# Minibinder design against a Micromonosporaceae guanylate kinase-like domain

A glutamate, its acidic side chain set among small residues just ahead of a lysine, marked one loop of the binding site on this target, a guanylate kinase-like domain-containing protein from Micromonosporaceae. Binding was judged throughout from computed structures, and nothing was measured experimentally.

Target sequence: MLLLAGTSEAGKSSAGEYLATLGARRIKIRTILVRLSSGRETHHEGVQTREGFEYGEFIARLLESGGGEGPLAIESFIDVALADRVKQAWPARCAIMFITAPLPVRVRRLAEASGISAAAAQRVIRSKDERKRVNEQLSTWRVVTDYWIDNSADIVTFRTRVREAYESLQTTAGGTQP

Starting binder, 77 residues: MSREEMIEILSFLLRRLGASPRIRRRFAREAPYMSDRQLRQLLDYLFPAFSLDDDDGGDEGEEVDRFFQEFFDEMSQ

Predicted starting complex, target first:
């Protein structure tokens, strides 16, 4: 199983799409969070990090999703402690993939893809990263992450790194240290 | 944050969250006449919704449409 995380607008969705072409089963984390919150909530920043969130209950719902063919790819974790707890509790091979790029790169790409100014793109990205508490957790993400993917180069380079990580997870000899 | 920047971001967020063409067109028509406080209020609603993990929006469009429709109804009271 791959637990996807990363900085805002760094290419997590692009990685998830590519992993699906490789045979991974793509699951949105909110699909699981909705089952915890009586089916009404569509965001999980308050659910995942606040009062009433039960890591054990989340893990139980995730285990119910794990019964199919091929490895799962879960998009995406905001709470590093939750991702680490899932990795420890999962009964088969499980790894964390953290996708990032430099802020100027993420800003330029969002602005160009969406037709908005660089100032607007920067404000959007900074607001998302702040709400996710990405910078507060970054040193912990570096410690627990199995596959650290920098998406600052071209799409071919990015996909090659994602594929290499996926293939490494699928081999019995493929363990790595951060 | 300038009014132009607020309108720019709101238009972008409506697209990414899957708001209907009806709501997006009405926002475009009414945004120039909204106060700074009204624009800020809409940003305060949409930024939390947009902080979801997906770079592409999910199925939030109906919830966003409902909120904006209620907001427009209150403006015309």
């Amino acid at each position: 199983m791959l637990l996807l995380a990363g900085t805002s607008e760094a290419g997590k969705s692009s990685a998830g799409e590519y992993l699906a072409t490789l045979g991974a089963r793509r699951i949105k984390i909110r699909t699981i969070l909705v089952r915890l919150s009586s089916g009404r909530e569509t965001h999980h920043e308050g659910v995942q990090t606040r009062e009433g969130f039960e890591y054990g209950e989340f893990i139980a719902r995730l285990l119910e999703s794990g019964g199919g063919e091929g490895p799962l790819a879960i998009e995406s974790f905001i709470d590093v402690a939750l991702a680490d707890r899932v990795k420890q509790a999962w009964p088969a091979r499980c790894a964390i993939m953290f996708i990032t790029a430099p802020l100027p790169v993420r800003v330029r790409r969002l602005a160009e893809a969406s037709g908005i100014s660089a100032a607007a793109a920067q404000r959007v990205i900074r607001s998302k990263d702040e709400r996710k508490r990405v910078n507060e957790q970054l040193s912990t993400w570096r410690v627990v992450t199995d596959y650290w993917i920098d998406n600052s180069a071209d799409i071919v380079t990015f996909r090659t790194r994602v594929r290499e990580a996926y293939e490494s997870l699928q081999t019995t000899a493929g363990g790595t240290q951060p | 944050m300038s009014r132009e920047e607020m309108i720019e971001i709101l238009s972008f967020l409506l697209r990414r969250l899957g708001a209907s063409p009806r709501i997006r067109r009405r926002f475009a028509r009414e945004a120039p006449y909204m106060s700074d406080r009204q624009l800020r209020q809409l940003l305060d609603y949409l930024f939390p919704a947009f902080s979801l993990d997906d770079d592409d929006g999910g199925d939030e469009g109906e919830e966003v449409d409902r909120f904006f429709q209620e907001f427009f109804d209150e403006m015309s009271q």

The binder's first helix lay along the target's stretch from Leu110 to Val124. Its third helix and the acidic loop after it faced a largely basic region that included the target's Lys28, Arg30 and Lys128. Each variant carried replacements in the binder and was compared with the incumbent, the best design up to that point.

## 1. Glu8Pro and Arg15His

Glu8Pro and Arg15His, both in the first helix, together reduced predicted binding sharply. Glu8 had rested against the target's Ile116, Ser117 and Ala120 and hydrogen-bonded to Ser117, whereas proline only grazed Ile116. His15 lost the arginine's hydrogen bond to the target's Ser114 backbone, and the binder's Ile9 and Phe12 also shed contacts. Proline may have distorted the helix, but the two effects could not be separated.

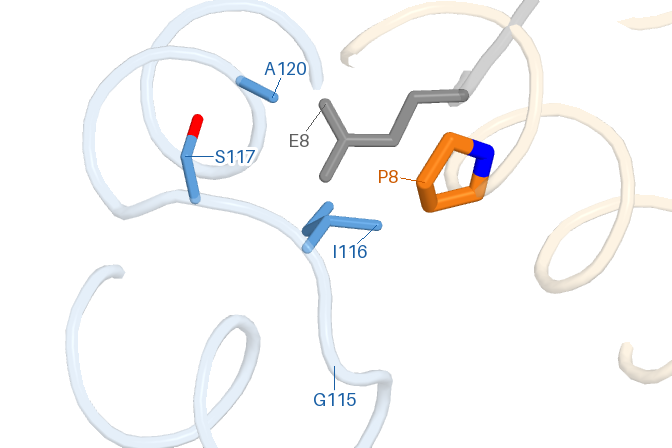
Glu8Pro beside the target's Ile116, Ser117 and Ala120, with the old side chain gray, the new one orange and target residues blue. Here and below, any dashes link polar atoms that lie close in one sampled model; the text goes by what most predictions agree on, which may be fewer bonds.

## 2. Glu8Asp

Glu8Asp alone also caused a large reduction in predicted binding. Aspartate kept the charge but lost the hydrogen bonds to the target's Ser117 and only brushed Ile116 and Ala120. Being one methylene shorter, it probably could not reach, which suggested that length mattered here.

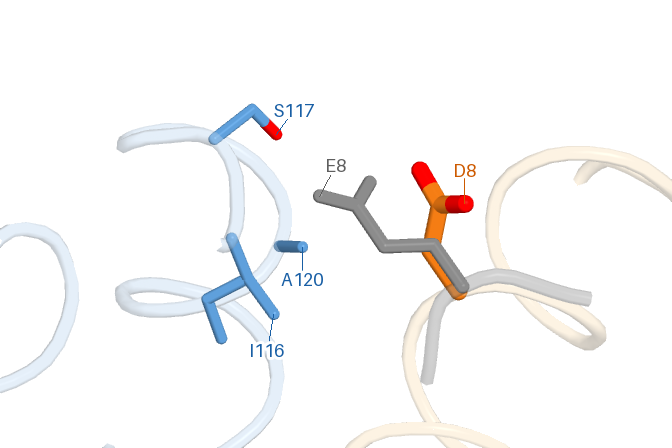
Glu8Asp with the target's Ile116, Ser117 and Ala120.

## 3. Asp53Trp

Asp53Trp, in the acidic loop, left predicted binding essentially unchanged. Aspartate had touched the target's Ser76, while tryptophan lay against Arg30 and His43. The large ring found new partners without a clear net benefit.

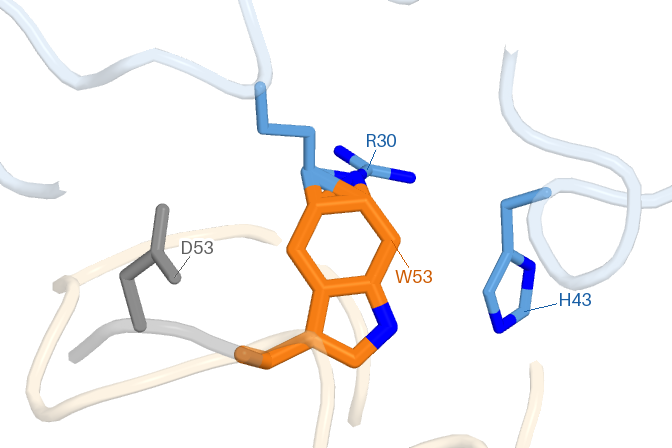
Asp53Trp near the target's Arg30 and His43, with the old binder superimposed on the new pose.

## 4. Ala49Arg

With Ala49Arg in the third helix, predicted binding stayed about the same. Both residues made only glancing contact with the target's His43, and the added positive charge found no partner.

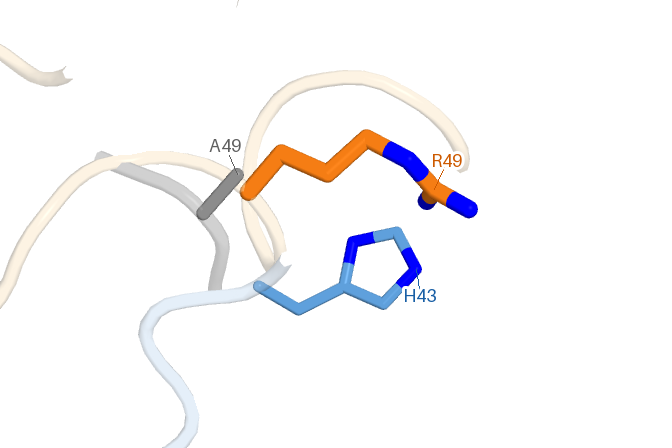
Ala49Arg beside the target's His43.

## 5. Arg16Asn

Predicted binding was reduced by Arg16Asn in the first helix. Arginine had formed a salt bridge with the target's loop glutamate, Glu9. The shorter, neutral asparagine made no lasting contact, so the missing charge pair was the likely cause.

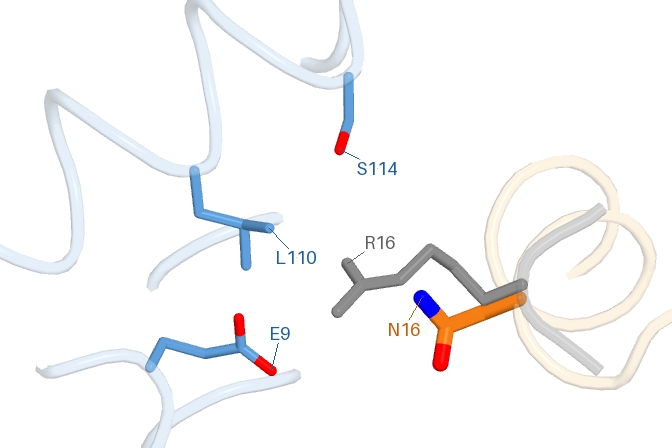
Arg16Asn with the target's Glu9, Leu110 and Ser114.

## 6. Pro48Asp and Ala49Ile

Pro48Asp and Ala49Ile, neighbors in the third helix, improved predicted binding. Proline had skimmed the target's His43 and Arg131, whereas Asp48 formed a salt bridge with Arg131, which the binder's Phe47 now touched too. Position 49 traded a faint contact with the target's His43 for one with His44. The new charge pair or the removal of a helical proline may have helped, but neither replacement was tested alone. Both were carried forward.

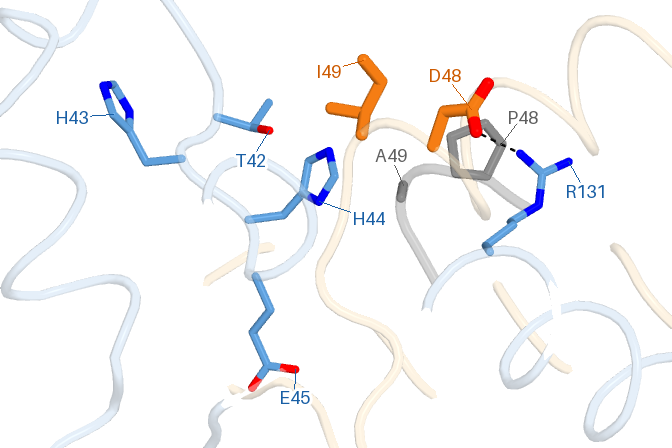
Pro48Asp and Ala49Ile with the target's His43, His44, Glu45 and Arg131.

## 7. Ile9Ala

Ile9Ala, in the first helix, greatly reduced predicted binding. Isoleucine had nestled against the target's Ala120, Arg123 and Val124, while alanine scarcely reached Ala120 and Val124. The binder's Glu5 gained contact with the target's Ala119, but Glu8 lost Ile116. A methyl group was apparently too small to cover this nonpolar patch.

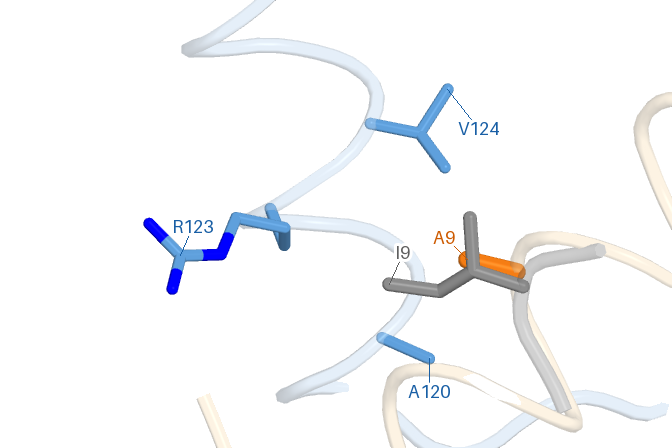
Ile9Ala against the target's Ala120, Arg123 and Val124.

## 8. Ser51Ala

Ser51Ala, in the third helix, improved predicted binding and entered the incumbent. Serine had hydrogen-bonded to the target's Glu45, whereas alanine sat against Arg131. In the binder's loop, Asp54 gained contact with the target's Ser76, and Asp56 met Ser13 and paired with Arg26. Alanine favors helices more than serine does and may have helped this segment settle differently.

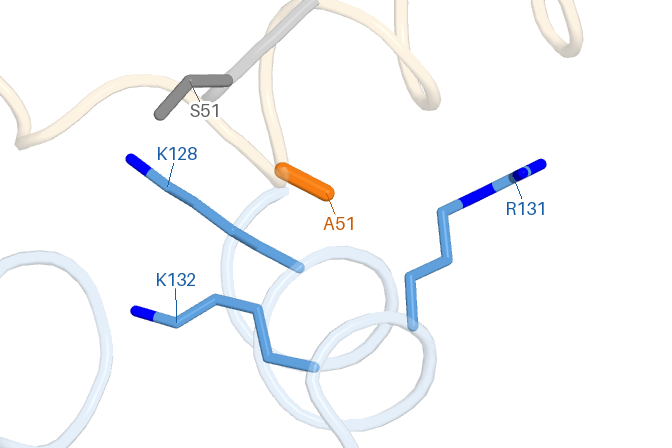
Ser51Ala near the target's Lys128, Arg131 and Lys132, with the old binder overlaid on the new pose.

## 9. Arg15Met

Arg15Met, in the first helix, reduced predicted binding. Methionine is long but cannot donate arginine's hydrogen bond to the target's Ser114 backbone, and it held no stable contact. The loop contacts just gained by the binder's Asp54 and Asp56 also vanished, so the cost may not have been purely local.

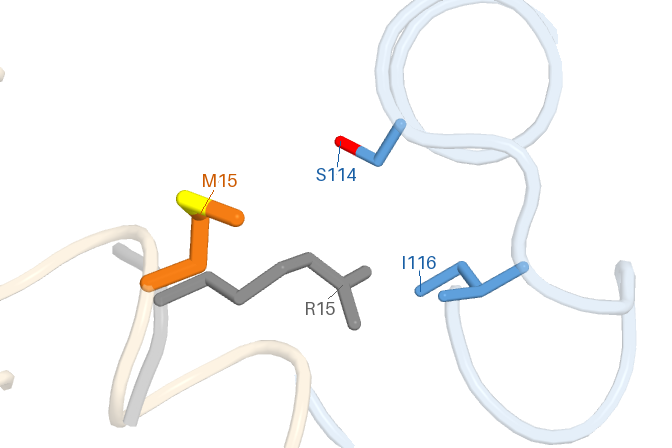
Arg15Met beside the target's Ser114 and Ile116.

## 10. Arg16Gln and Asp55Ser

Combining Arg16Gln in the first helix with Asp55Ser in the loop reduced predicted binding. Gln16 gave up the salt bridge to the target's Glu9 and only grazed Ser114. Asp55, though close to Glu9's like charge, had hydrogen-bonded to its backbone and paired with the target's Lys12 and Lys128; serine merely brushed Lys28, Arg30 and Glu45.

New backbone hydrogen bonds from the binder's Leu52 to the target's Glu45 and Gly46 did not compensate. The result agreed with Arg16Asn, but left the share due to Asp55Ser unknown.

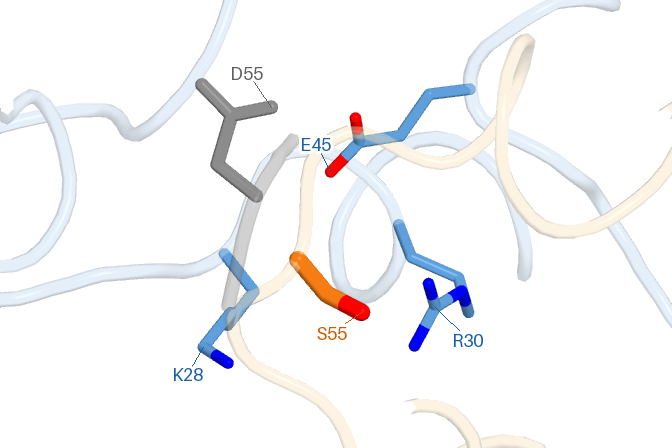
Asp55Ser near the target's Lys28, Arg30 and Glu45, with the old binder superimposed on the new pose.

## 11. Phe50Ala

Predicted binding improved with Phe50Ala in the third helix, and the replacement was kept. The ring had leaned on the target's Val124 and Lys128, while alanine only skimmed Lys128. However, the binder's Phe47 gained contact with Lys128, its Tyr45 met the target's His44, and its Asp56 formed a backbone hydrogen bond with the target's Ser13. Removing bulk may have let these neighbors fit better.

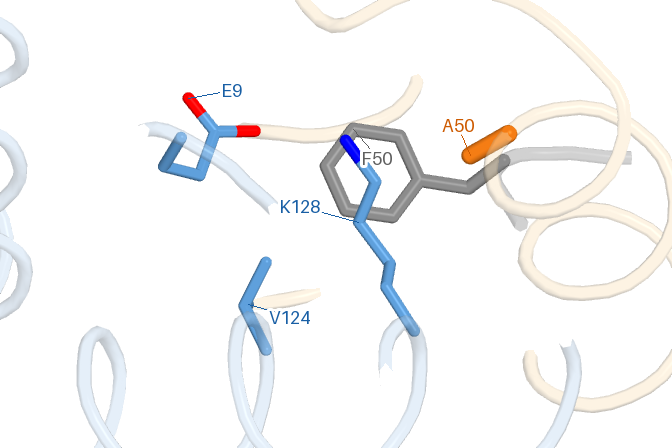
Phe50Ala with the target's Glu9, Val124 and Lys128.

## 12. Asp48Gly

Asp48Gly, in the third helix, made no appreciable difference to predicted binding. Glycine lost the salt bridge to the target's Arg131, retaining only slight contact with it and with His43, His44 and Glu45. The bridge thus seemed dispensable in this incumbent, and the gain in variant 6 could not safely be credited to it.

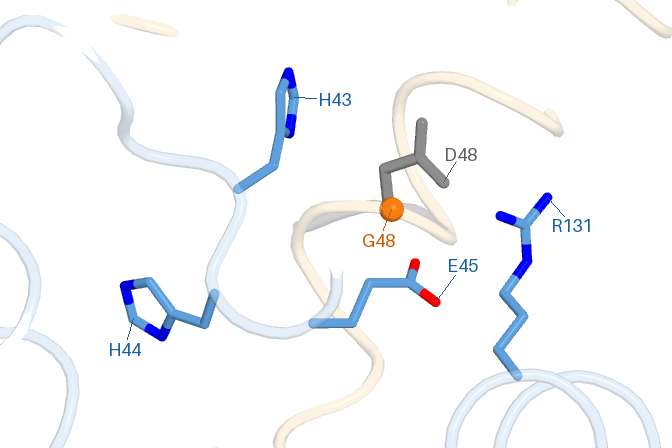
Asp48Gly with the target's His43, His44, Glu45 and Arg131.

## 13. Phe47Gln and Asp54His

Phe47Gln in the third helix and Asp54His in the loop left predicted binding about level. Phenylalanine had spanned the target's Val124, Ser127, Lys128 and Arg131; glutamine kept Ser127 and Arg131 and hydrogen-bonded to both. Position 54 exchanged faint contacts with the target's Ser13 and Lys128 for a place against Arg30. Polar bonds may have offset the lost ring, though the pairing obscured each effect.

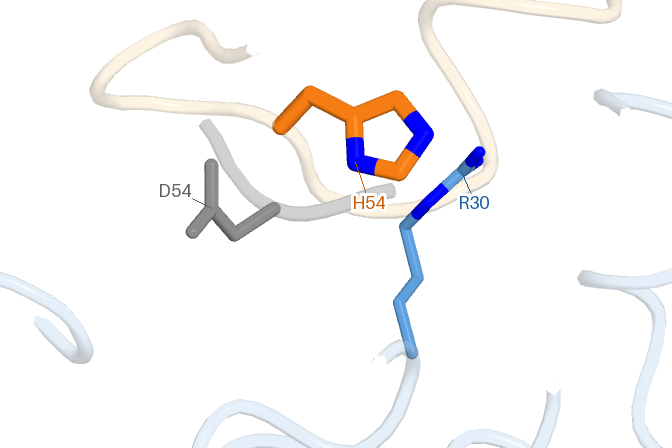
Asp54His beside the target's Arg30, with the old binder overlaid on the new pose.

## 14. Asp54Gly

Predicted binding was also effectively unchanged by Asp54Gly alone. In place of aspartate's marginal contacts, glycine made a backbone hydrogen bond to the target's Lys128, while the binder's Tyr45 lost the target's His44. This loop position appeared to need no particular side chain.

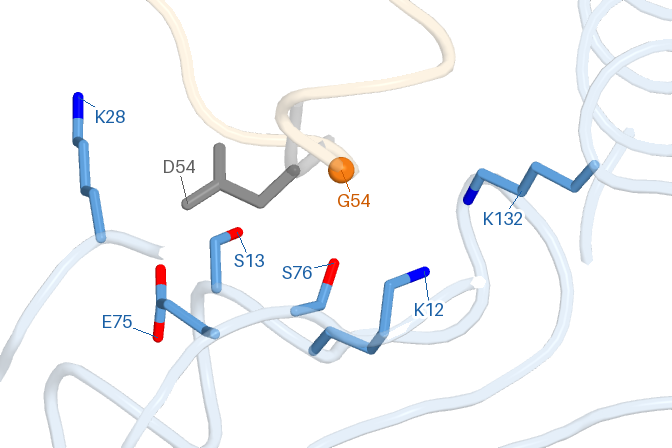
Asp54Gly among the target's Lys12, Ser13, Lys28, Glu75, Ser76 and Lys132.

## 15. Met1Ser

Met1Ser, at the binder's N-terminus, had no clear effect on predicted binding. Methionine had lain against the target's Arg123, and serine made no persistent contact. Chain ends are often mobile, which may explain why the loss cost little.

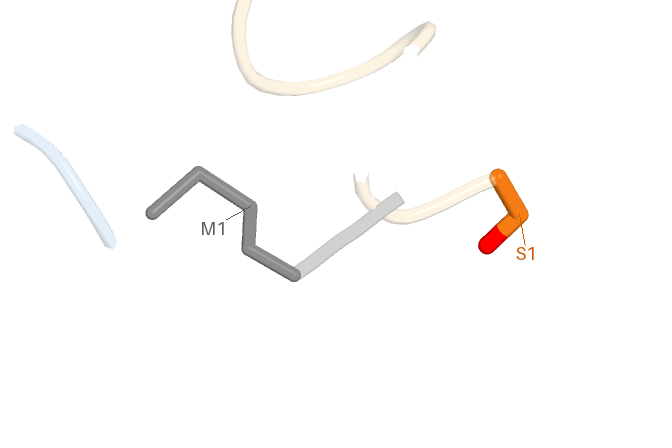
Met1Ser, with the old binder superimposed on the new pose and no target residue near enough to draw.

## 16. Asp53Asn and Asp56Ala

The loop replacements Asp53Asn and Asp56Ala left predicted binding much as it was. Position 53 stayed loosely placed near the target's Arg30. Ala56 lost the aspartate's contact and backbone hydrogen bond with the target's Ser13 and only grazed Lys28. The binder's Arg15 also lost its bond to the target's Ser114, so that bond alone might not explain the cost of Arg15Met.

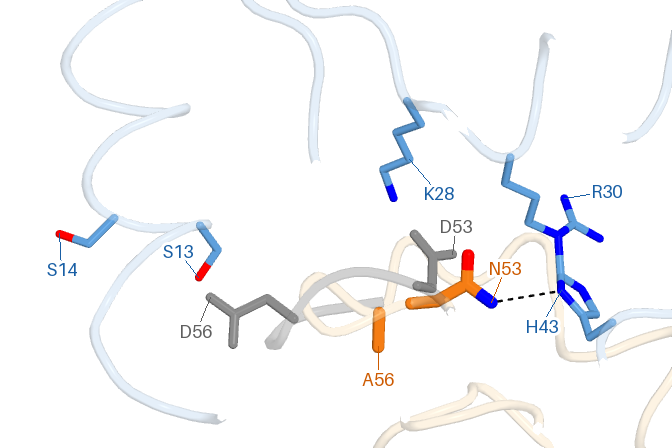
Asp53Asn and Asp56Ala with the target's Ser13, Lys28, Arg30 and His43.

## 17. Tyr45His and Glu63Ser

With Tyr45His in the third helix and Glu63Ser in the fourth, predicted binding was about unchanged. Tyrosine had rested against the target's His44 and glutamate had hydrogen-bonded to it, but neither new residue held a contact. Either those interactions contributed little, or a new salt bridge from the binder's Glu60 to the target's Arg30 offset their loss.

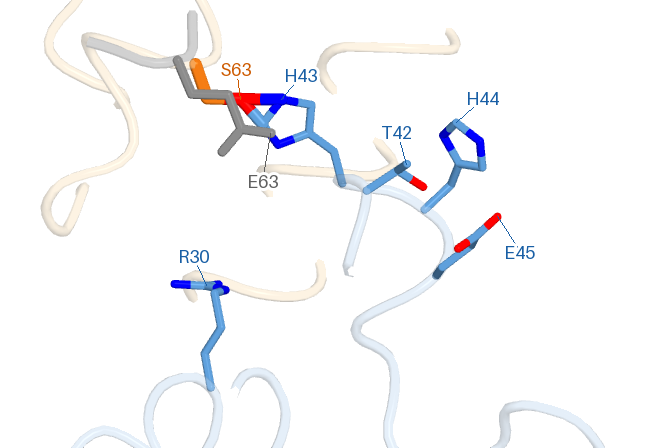
Glu63Ser near the target's Arg30, His43 and His44.

## The best design

Variant 11 was the best overall, carrying Pro48Asp, Ala49Ile, Phe50Ala and Ser51Ala. Its predicted binding was greatly improved over the start, and its interface was modelled with confidence.

Final sequence: MSREEMIEILSFLLRRLGASPRIRRRFAREAPYMSDRQLRQLLDYLFDIAALDDDDGGDEGEEVDRFFQEFFDEMSQ

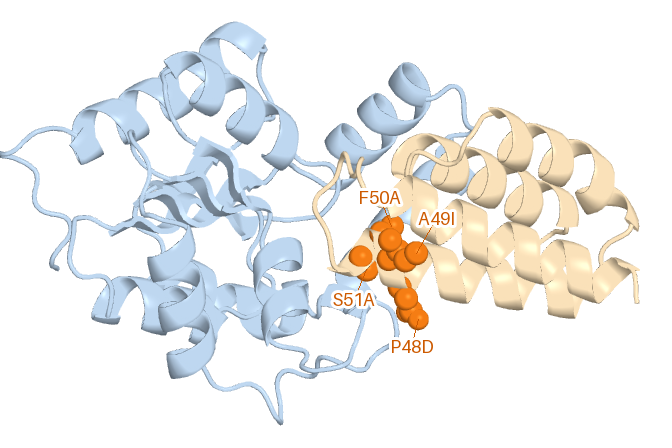
The final complex, with the target pale blue, the binder pale orange and side chains that differ from the start as orange spheres.

## What the target wants from a binder

The predictions favored preserving the binder's first helix: a glutamate at 8, long enough to reach the target's Ser117; a substantial hydrophobic side chain at 9 against Ala120, Arg123 and Val124; arginine at 15 near Ser114; and arginine at 16 opposite Glu9. The binder's Phe12 covered the target's Leu110, Ser114, Ile116 and Val124, but was never replaced, so its importance was untested.

All the predicted gains came from the third helix, which faced the target's Lys128, Arg131 and His44. There, alanine was favored at 50 and 51, and the Asp48 and Ile49 pair over proline and alanine, although the charge at 48 appeared optional. Positions 1, 45, 47, 53, 54, 56 and 63 tolerated the replacements tried, several only in pairs.

The changes to avoid, by these predictions, were shortening position 8 or 9, removing the charge at 15 or 16, and restoring phenylalanine at 50.